# Design review of an antibody Fv against an RND transporter

The site on this RND transporter from Pseudomonadota posed a problem of mixed chemistry. Its loops presented acidic and basic side chains alongside histidines, while nearby strands carried methionine and leucine. A binder had to replace the water around the polar groups with suitable partners and also cover the nonpolar ones.

Target sequence, possibly a single domain of the protein: MFRKTALPTLILTAWLSWAGMAQAAGDGHAHAHEHKPLHGGVVMEVRDMDYELVAQPALLQLYLRDHGKPADLAQASAKLTLLTGADKQEVTLQSAGDKLEARGSFKLAAGTKAVAVVTLAGKPLGTVRFVLK

Starting Fv: VH: DVQLQESGPSLVKPSQTLSLTCSVTGDSDYLITWSWIRKFPGNRLEYMGFVRLTGRTGYNPSLKSRISITRDTSKNQYYLDLNSVTTEDTATYYCANLSSGYWGQGTLVTVSA VL: DIVLTQSPATLSVTPGNSVSLSCRASQSVNNNLHWYQQKSHESPRLLIKYASTLMSGIPSRFSGSGSGTDFTLSINSVETEDFGMYFCQQSYRELDTFGGGTKLEIK

Folding the sequences together gives this model.
Amino acid sequence: MFRKTALPTLILTAWLSWAGMAQAAGDGHAHAHEHKPLHGGVVMEVRDMDYELVAQPALLQLYLRDHGKPADLAQASAKLTLLTGADKQEVTLQSAGDKLEARGSFKLAAGTKAVAVVTLAGKPLGTVRFVLK
Amino acid sequence: DVQLQESGPSLVKPSQTLSLTCSVTGDSDYLITWSWIRKFPGNRLEYMGFVRLTGRTGYNPSLKSRISITRDTSKNQYYLDLNSVTTEDTATYYCANLSSGYWGQGTLVTVSA
Amino acid sequence: DIVLTQSPATLSVTPGNSVSLSCRASQSVNNNLHWYQQKSHESPRLLIKYASTLMSGIPSRFSGSGSGTDFTLSINSVETEDFGMYFCQQSYRELDTFGGGTKLEIK
């Protein structure tokens, strides 16, 4: 019986499709790895927004930078799905100043896959896929 | 694709308020900051200000007492009001999302009696 | 406010030759410096973001370099379509600013 139902299968399927596309996100901005982390995380650029995921066993943080500036996150949230081996965790990140954040107990390893679905001011910003180092 | 189009009067009298609309079409929900920029005769660009999806604004200090930038997210429209215009406000006005490099076509506004 | 000073104001070049355009910031903007081209009767076109990242669809003869306060836009083997205005723009502070521009014209 799933407590927080609905999306894990779709996210997993979308992740596999994304992984098979070889940077076919298509806008020439698929070089998100060219941007250096500002907070020690993994950076992905999606449609000209920089997303930096900082993932620690007790803390998940997501930073957004719009045109080099921290995005205004007052009305933002994210649903983050973590896949480490066979373990799947769904976490809601809430606005906390200049980042979205959740505290807890997270199973993380090199190669953990993370999918963030981000909403800002009632609008879907996008889906961002990370692979932890 | 995202497309921006400015609309409004091409002629405004001194002391009046210049009001422009930026209409945005296409998949734009991920674009969170909308700016107004103007180009004067002589090709100088001036950043006027922004509005964010959250409603937060920021204005060029040289315009701060005269400028208002607002939004209607249900219409995907962004508005510039510039009060008490003079002939020095004659310029081509652009709306833009600078992070993605999307610009409108620009609209020439002449301030003349 | 961060002032961006572009030099030269006008640059005359014969097509086929290479040029460099300078942008100097009054204080460090790290790599938050972007380059635009504007041709007559057109909207500005983003060429390079974050000092050196070439935008999709921009010819590889364009390149950018620098960080902090000193930035350069280089055009290798200028083509006739390249003539027009070039602006630098910073996004380091909450309010953006533009440089005064460099006019690239045929010699």

Residues are numbered sequentially along each chain, not by an antibody convention. All structures and outcomes here were computed, by predicting each complex and assessing its interface, and none was measured.

In the starting model, the first heavy-chain loop lay against target R47, K123 and the nonpolar residues M49, L120 and L125, and the second reached target D72. The third heavy-chain loop and the light chain gathered around target D48 and the loop from D66 to K69. Each step modified the working design, meaning the best one up to that point.

1. Per the model, light-chain M55R with light-chain S91N probably lowered affinity for the target greatly. Light-chain S91 had rested against target H67 and hydrogen-bonded to its backbone, whereas light-chain M55 had no consistent contact. The variant could not be placed reliably on the target and was dropped. The larger asparagine may have crowded the target loop, but the two changes were not separated.

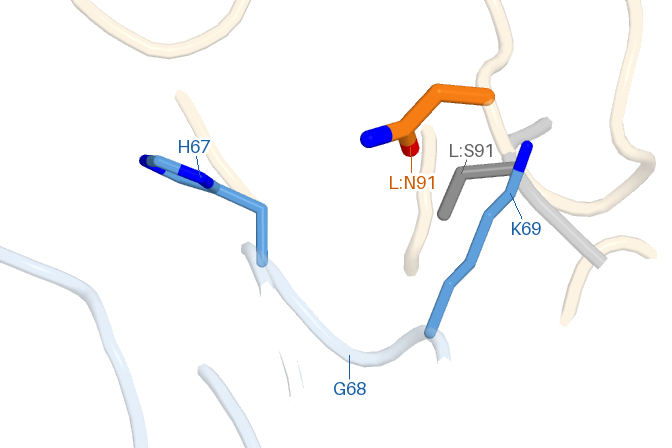
Light-chain S91N beside target H67, G68 and K69, with the old side chain in gray, the new one in orange and the target residues in blue. These views use one predicted model apiece and draw its polar contacts as dashes; the text counts only contacts that most of the models share.

2. The predicted interaction of the heavy-chain Y30D variant lost much of its strength against the working design. The tyrosine had lain against target R47 and L125, and with aspartate no dependable binding arrangement emerged. A short carboxylate might attract the arginine, but it presumably could not replace a broad ring covering nonpolar surface. The tyrosine stayed.

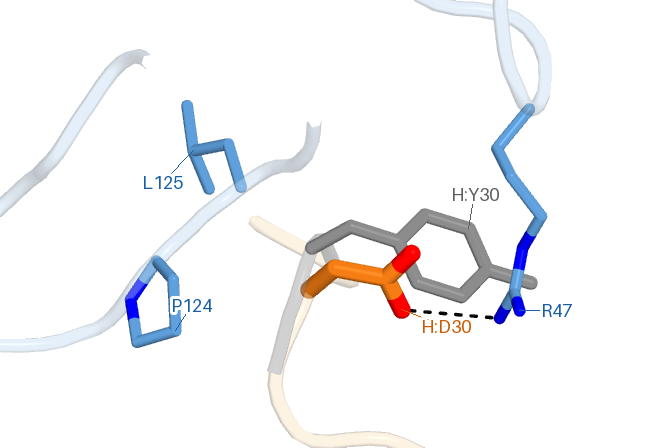
Heavy-chain Y30D with target R47, P124 and L125.

3. The binder was modified through heavy-chain S99K and light-chain D96E, and its computed affinity fell sharply. The serine had hydrogen-bonded to target D66 and touched H67, while the aspartate had formed a salt bridge with target K69. The new complex was too uncertain to read, and the pair was set aside. Lysine may have been too long for the serine's place, though this step alone could not assign the loss.

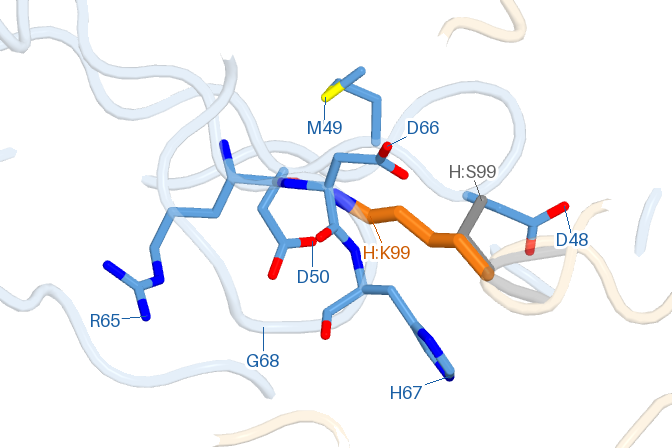
Heavy-chain S99K, superimposed on the earlier complex, among target D48, D66 and H67.

4. On this prediction, light-chain N31D with light-chain N32L made binding stronger. Light-chain position 31, previously without a stable partner, now met target H33, and the leucine settled against target G68, which the asparagine had only grazed. Heavy-chain T54 lost contact with target Q75, and light-chain Y50 lost its hydrogen bond to the target G68 backbone. The added packing apparently outweighed these losses, and both changes entered the working design.

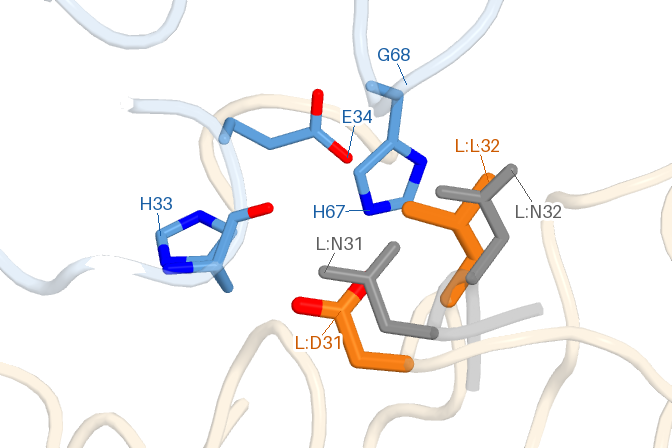
Light-chain N31D and N32L near target H33, E34, H67 and G68.

5. With heavy-chain T54L engineered in, the binder was predicted to be a far looser partner. Threonine had hydrogen-bonded to target D72 and touched A74, while leucine lay against target D72 and Q75 without that bond. Heavy-chain S100 also lost its bond to target D48, and gains elsewhere, including a salt bridge from light-chain K49 to target E45, did not compensate. Covering a carboxylate while removing its hydroxyl partner was a plausible cost, and the threonine was retained.

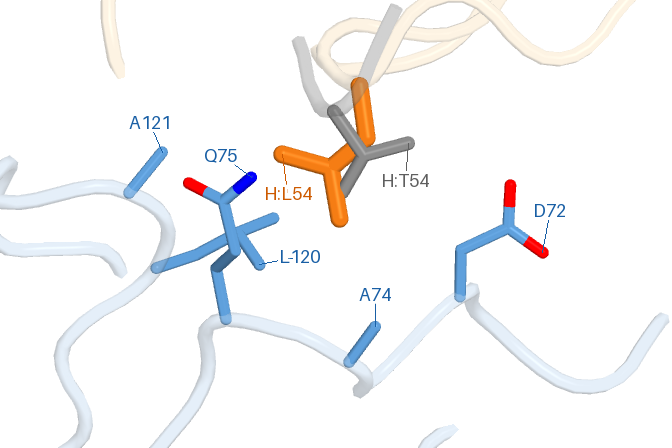
Heavy-chain T54L beside target D72, A74 and Q75.

6. According to the model, heavy-chain L98I with light-chain Y50L and S91D probably cut affinity severely. Light-chain Y50 had covered target H33 and H67, light-chain S91 had bonded to the target H67 backbone, and heavy-chain L98 had only brushed that histidine. No credible complex resulted, and all three were discarded. Losing the ring or placing a charge against the target backbone could each have contributed.

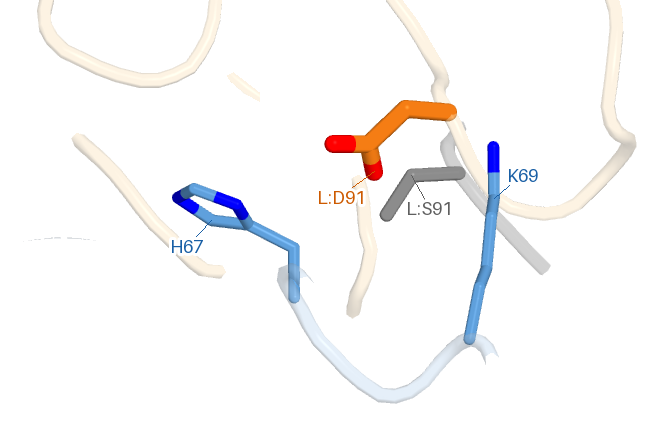
Light-chain S91D with target H67 and K69.

7. The modelled interaction of the light-chain D96W variant was far weaker than that of the working design. The change removed the acid that had paired with target K69, and the model found no trustworthy placement for the Fv. A bulky, neutral indole offered the lysine no countercharge and may also have crowded the loop. It was not kept.

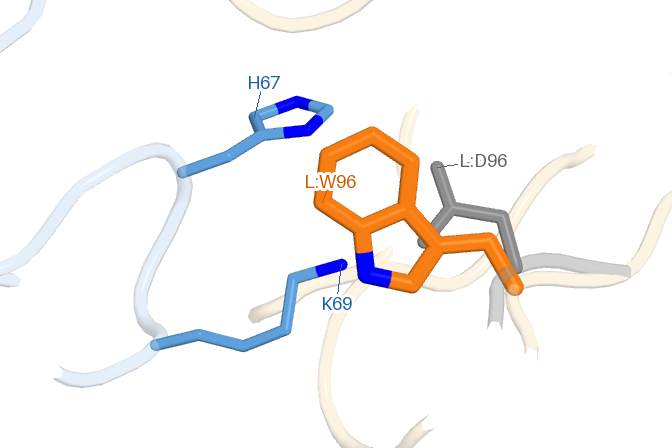
Light-chain D96W, overlaid on the earlier complex, near target H67 and K69.

8. The binder was modified through light-chain D96E alone, and its predicted affinity rose. Glutamate preserved the salt bridge to target K69 and added a hydrogen bond to target H67, probably because its extra methylene gave the same charge more reach. Heavy-chain L53 also gained contact with target A121 and K123, and the heavy-chain T54 backbone bonded to target Q75. The change was carried forward. It also pointed to heavy-chain S99K as the liability in step 3, although the background had since changed.

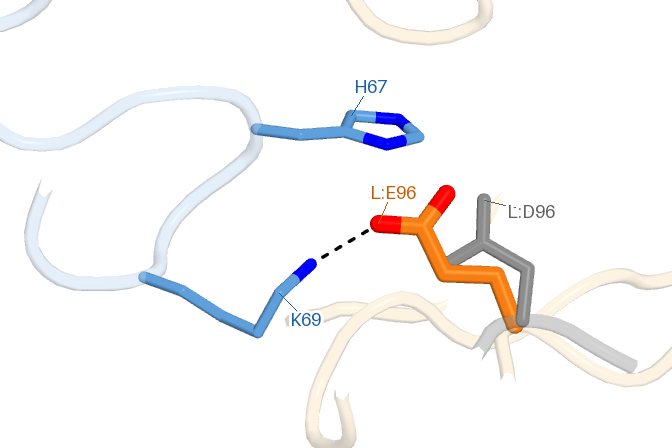
Light-chain D96E beside target H67 and K69.

9. On this prediction, heavy-chain R56H left binding about the same. Both arginine and histidine only skimmed target D72, which suggested a peripheral position. The Fv shifted, bringing heavy-chain T54 onto target A74 and light-chain Y50 onto target G68, while heavy-chain L53 left target A121 and K123. These exchanges seemed to cancel, and the working design kept its arginine.

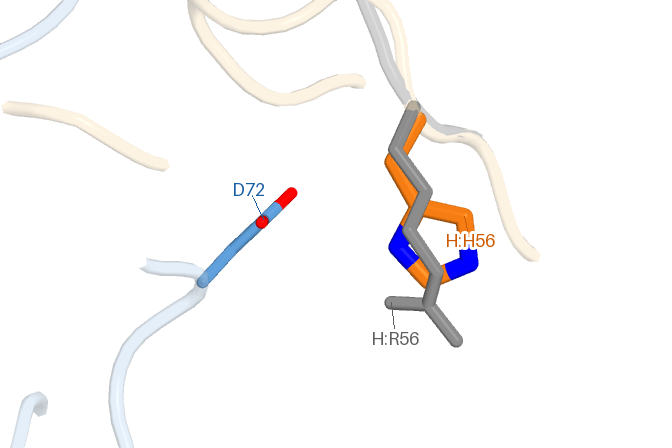
Heavy-chain R56H near target D72, with the previous binder superimposed on the new complex.

10. Once heavy-chain Y30R and light-chain L32E and S91G were built in, the target was expected to find the binder a much looser partner. The tyrosine had covered target R47 and L125, the leucine had met target G68, and the serine had engaged target H67 and K69. The variant had no reliable binding geometry and was rejected. Repulsion between the new arginine and target R47 was one possible cause, and lost packing at all three positions was another.

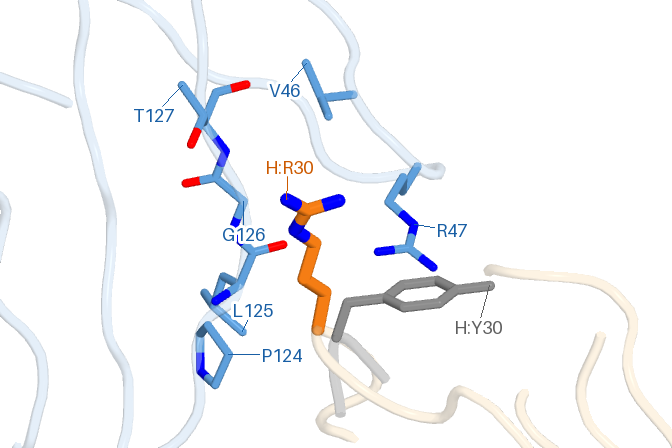
Heavy-chain Y30R, overlaid on the earlier complex, with target R47, P124 and L125.

11. Per the model, heavy-chain Y30N probably lowered affinity by a wide margin. The ring's contacts with target R47 and L125 were again given up, and no convincing complex formed. Because neutral asparagine fared like aspartate, the missing aromatic surface explained both results better than charge did. The working design was unchanged.

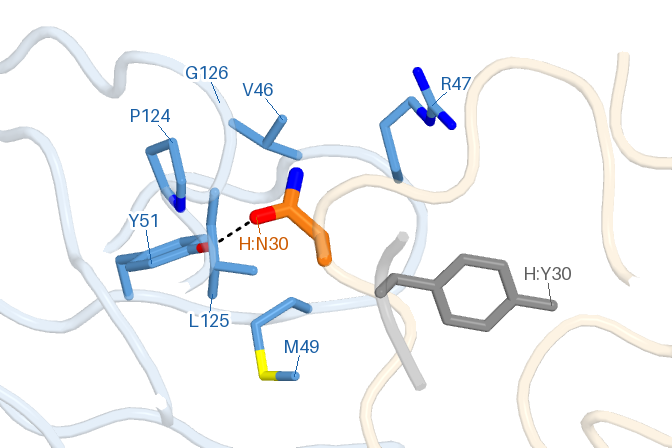
Heavy-chain Y30N among target R47, M49, P124 and L125.

12. The variant with heavy-chain D29E and S99K and light-chain S91I lost a great deal of predicted strength against the working design. The aspartate had formed a salt bridge with target K123, and the two serines had supplied hydrogen bonds around target D48, D66, H67 and K69. The new contacts could not be established, and the set was dropped. Enlarging both serines may have overfilled the space around the target loop.

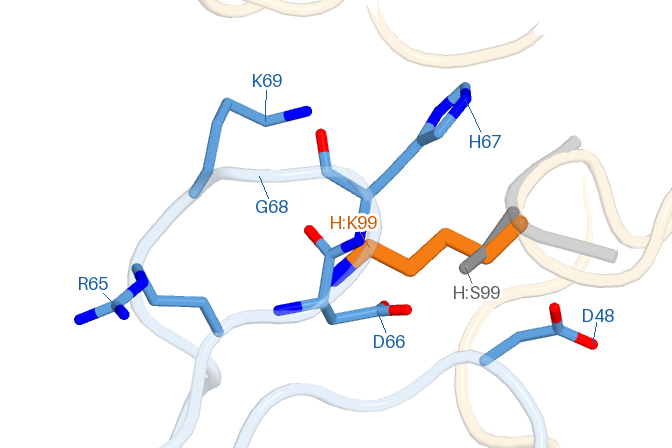
Heavy-chain S99K, placed on the earlier complex, beside target D48, D66, H67 and K69.

13. Heavy-chain D29E and S100G were introduced together, and computed affinity fell steeply. The original residues had paired with target K123 and hydrogen-bonded to target D48, respectively. The variant's position on the target was unresolved, and neither change was kept. Glycine removed a hydroxyl and may have loosened the loop, while glutamate may have misplaced the charge, but their effects could not be told apart.

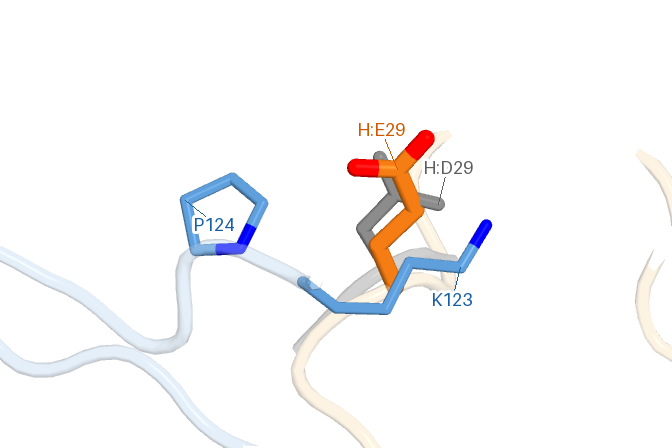
Heavy-chain D29E, superimposed on the earlier complex, with target K123 and P124.

14. On this prediction, heavy-chain S100Y with light-chain Y50F and Y92W made binding much weaker. The new tyrosine traded a hydrogen bond to target D48 for one to the target R47 backbone, and pressed against target D48 and H67. Phenylalanine lacked the old bond to the target G68 backbone, and tryptophan made only glancing contact. As the Fv moved, heavy-chain Y30, I32 and T33 lost their contacts with target L125, M49 and D66, respectively. The added bulk may have displaced that loop, and the set was discarded.

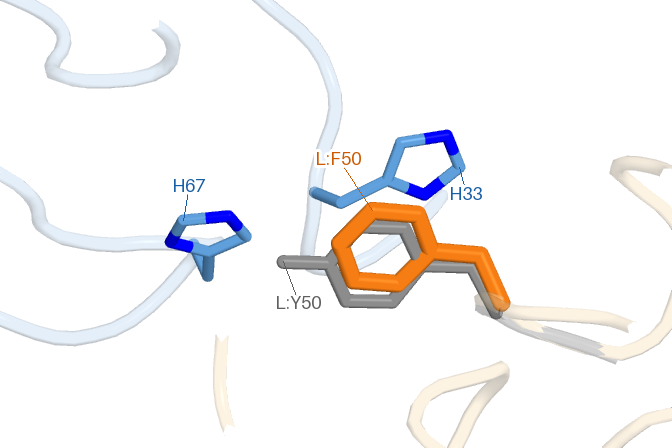
Light-chain Y50F near target H33 and H67, with the previous binder overlaid on the new complex.

15. With heavy-chain S99N and light-chain Y92L and R93G engineered in, the binder was predicted to be a tighter partner. The Fv shifted, and the asparagine kept the serine's hydrogen bonds to target D66 and the D48 backbone, adding one to the target H67 backbone along with packing against D48. The glycine backbone bonded to target K69, which the leucine, like the tyrosine before it, scarcely reached. A compact amide and a more flexible backbone plausibly improved the polar fit, though no change was isolated. All three joined the working design.

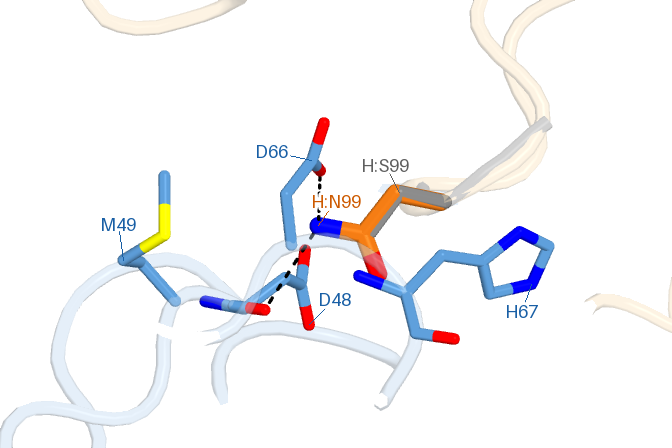
Heavy-chain S99N among target D48, M49, D66 and H67, with the previous binder placed on the new complex.

16. By the model's estimate, heavy-chain I32A and L53P with light-chain Y50P probably reduced affinity drastically. The isoleucine had nestled against target M49, D66 and L120, the leucine against target A121 and K123, and the tyrosine against target H33 and H67 while bonding to the G68 backbone. No well-defined complex remained, and the set was rejected. All three changes removed packing surface, and the prolines may also have distorted their loops.

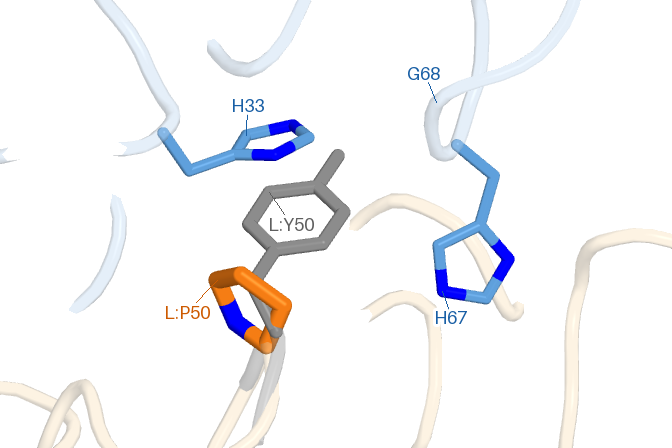
Light-chain Y50P, overlaid on the earlier complex, beside target H33, H67 and G68.

17. The computed interaction of the variant with light-chain D31N and E96D lost strength against the working design. Asparagine gave up the aspartate's hydrogen bond and packing with target H33. At light-chain position 96, the shorter acid still paired with target K69 but no longer reached H67. This double reversion suggested that the histidine contacts mattered, without apportioning the loss, and it was not adopted.

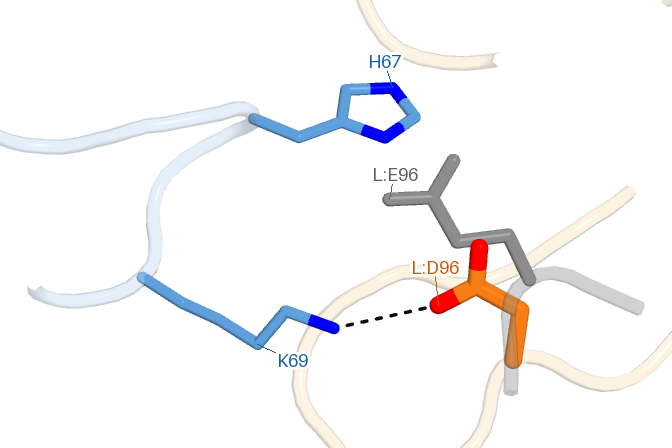
Light-chain E96D with target H67 and K69.

The best design overall came from step 15 and was predicted to bind far better than the start. It carried heavy-chain S99N and light-chain N31D, N32L, Y92L, R93G and D96E.

Final Fv: VH: DVQLQESGPSLVKPSQTLSLTCSVTGDSDYLITWSWIRKFPGNRLEYMGFVRLTGRTGYNPSLKSRISITRDTSKNQYYLDLNSVTTEDTATYYCANLNSGYWGQGTLVTVSA VL: DIVLTQSPATLSVTPGNSVSLSCRASQSVNDLLHWYQQKSHESPRLLIKYASTLMSGIPSRFSGSGSGTDFTLSINSVETEDFGMYFCQQSLGELETFGGGTKLEIK

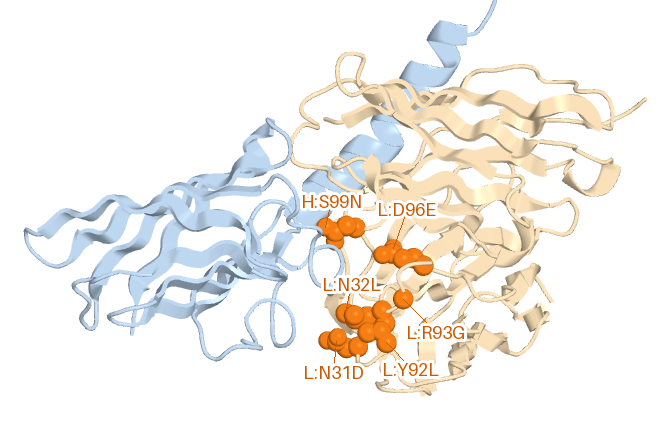
The whole final complex, with the target in pale blue, the binder in pale orange and the side chains that differ from the start as orange spheres.

The predictions favored a binder that surrounded target D48 and the D66 to K69 loop with polar groups of suitable reach. These were an amide at heavy-chain 99, small hydroxyl residues at heavy-chain 33 and 100 and light-chain 91, and glutamate at light-chain 96 to span target H67 and K69. Light-chain H34 and Y50 set rings against target H67, and light-chain G93 offered its backbone to target K69. An acid at light-chain 31 and leucine at 32, facing target H33 and G68, were favored as a pair.

Across the rest of the site, the predictions favored an aromatic ring at heavy-chain 30 over target R47 and L125, and a hydrogen-bonding side chain at heavy-chain 54 for target D72. The best design also retained nonpolar packing from heavy-chain I32 and L53, and the acids at heavy-chain 27 and 29 opposite target R47 and K123, although none of these was tested alone.

Single changes argued against small polar residues at heavy-chain 30, leucine at heavy-chain 54 and tryptophan at light-chain 96. Lysine at heavy-chain 99, prolines in the contact loops, and replacements of heavy-chain S100 or light-chain Y50 or S91 appeared only in combinations with much weaker predicted binding, so the case for avoiding each was less direct.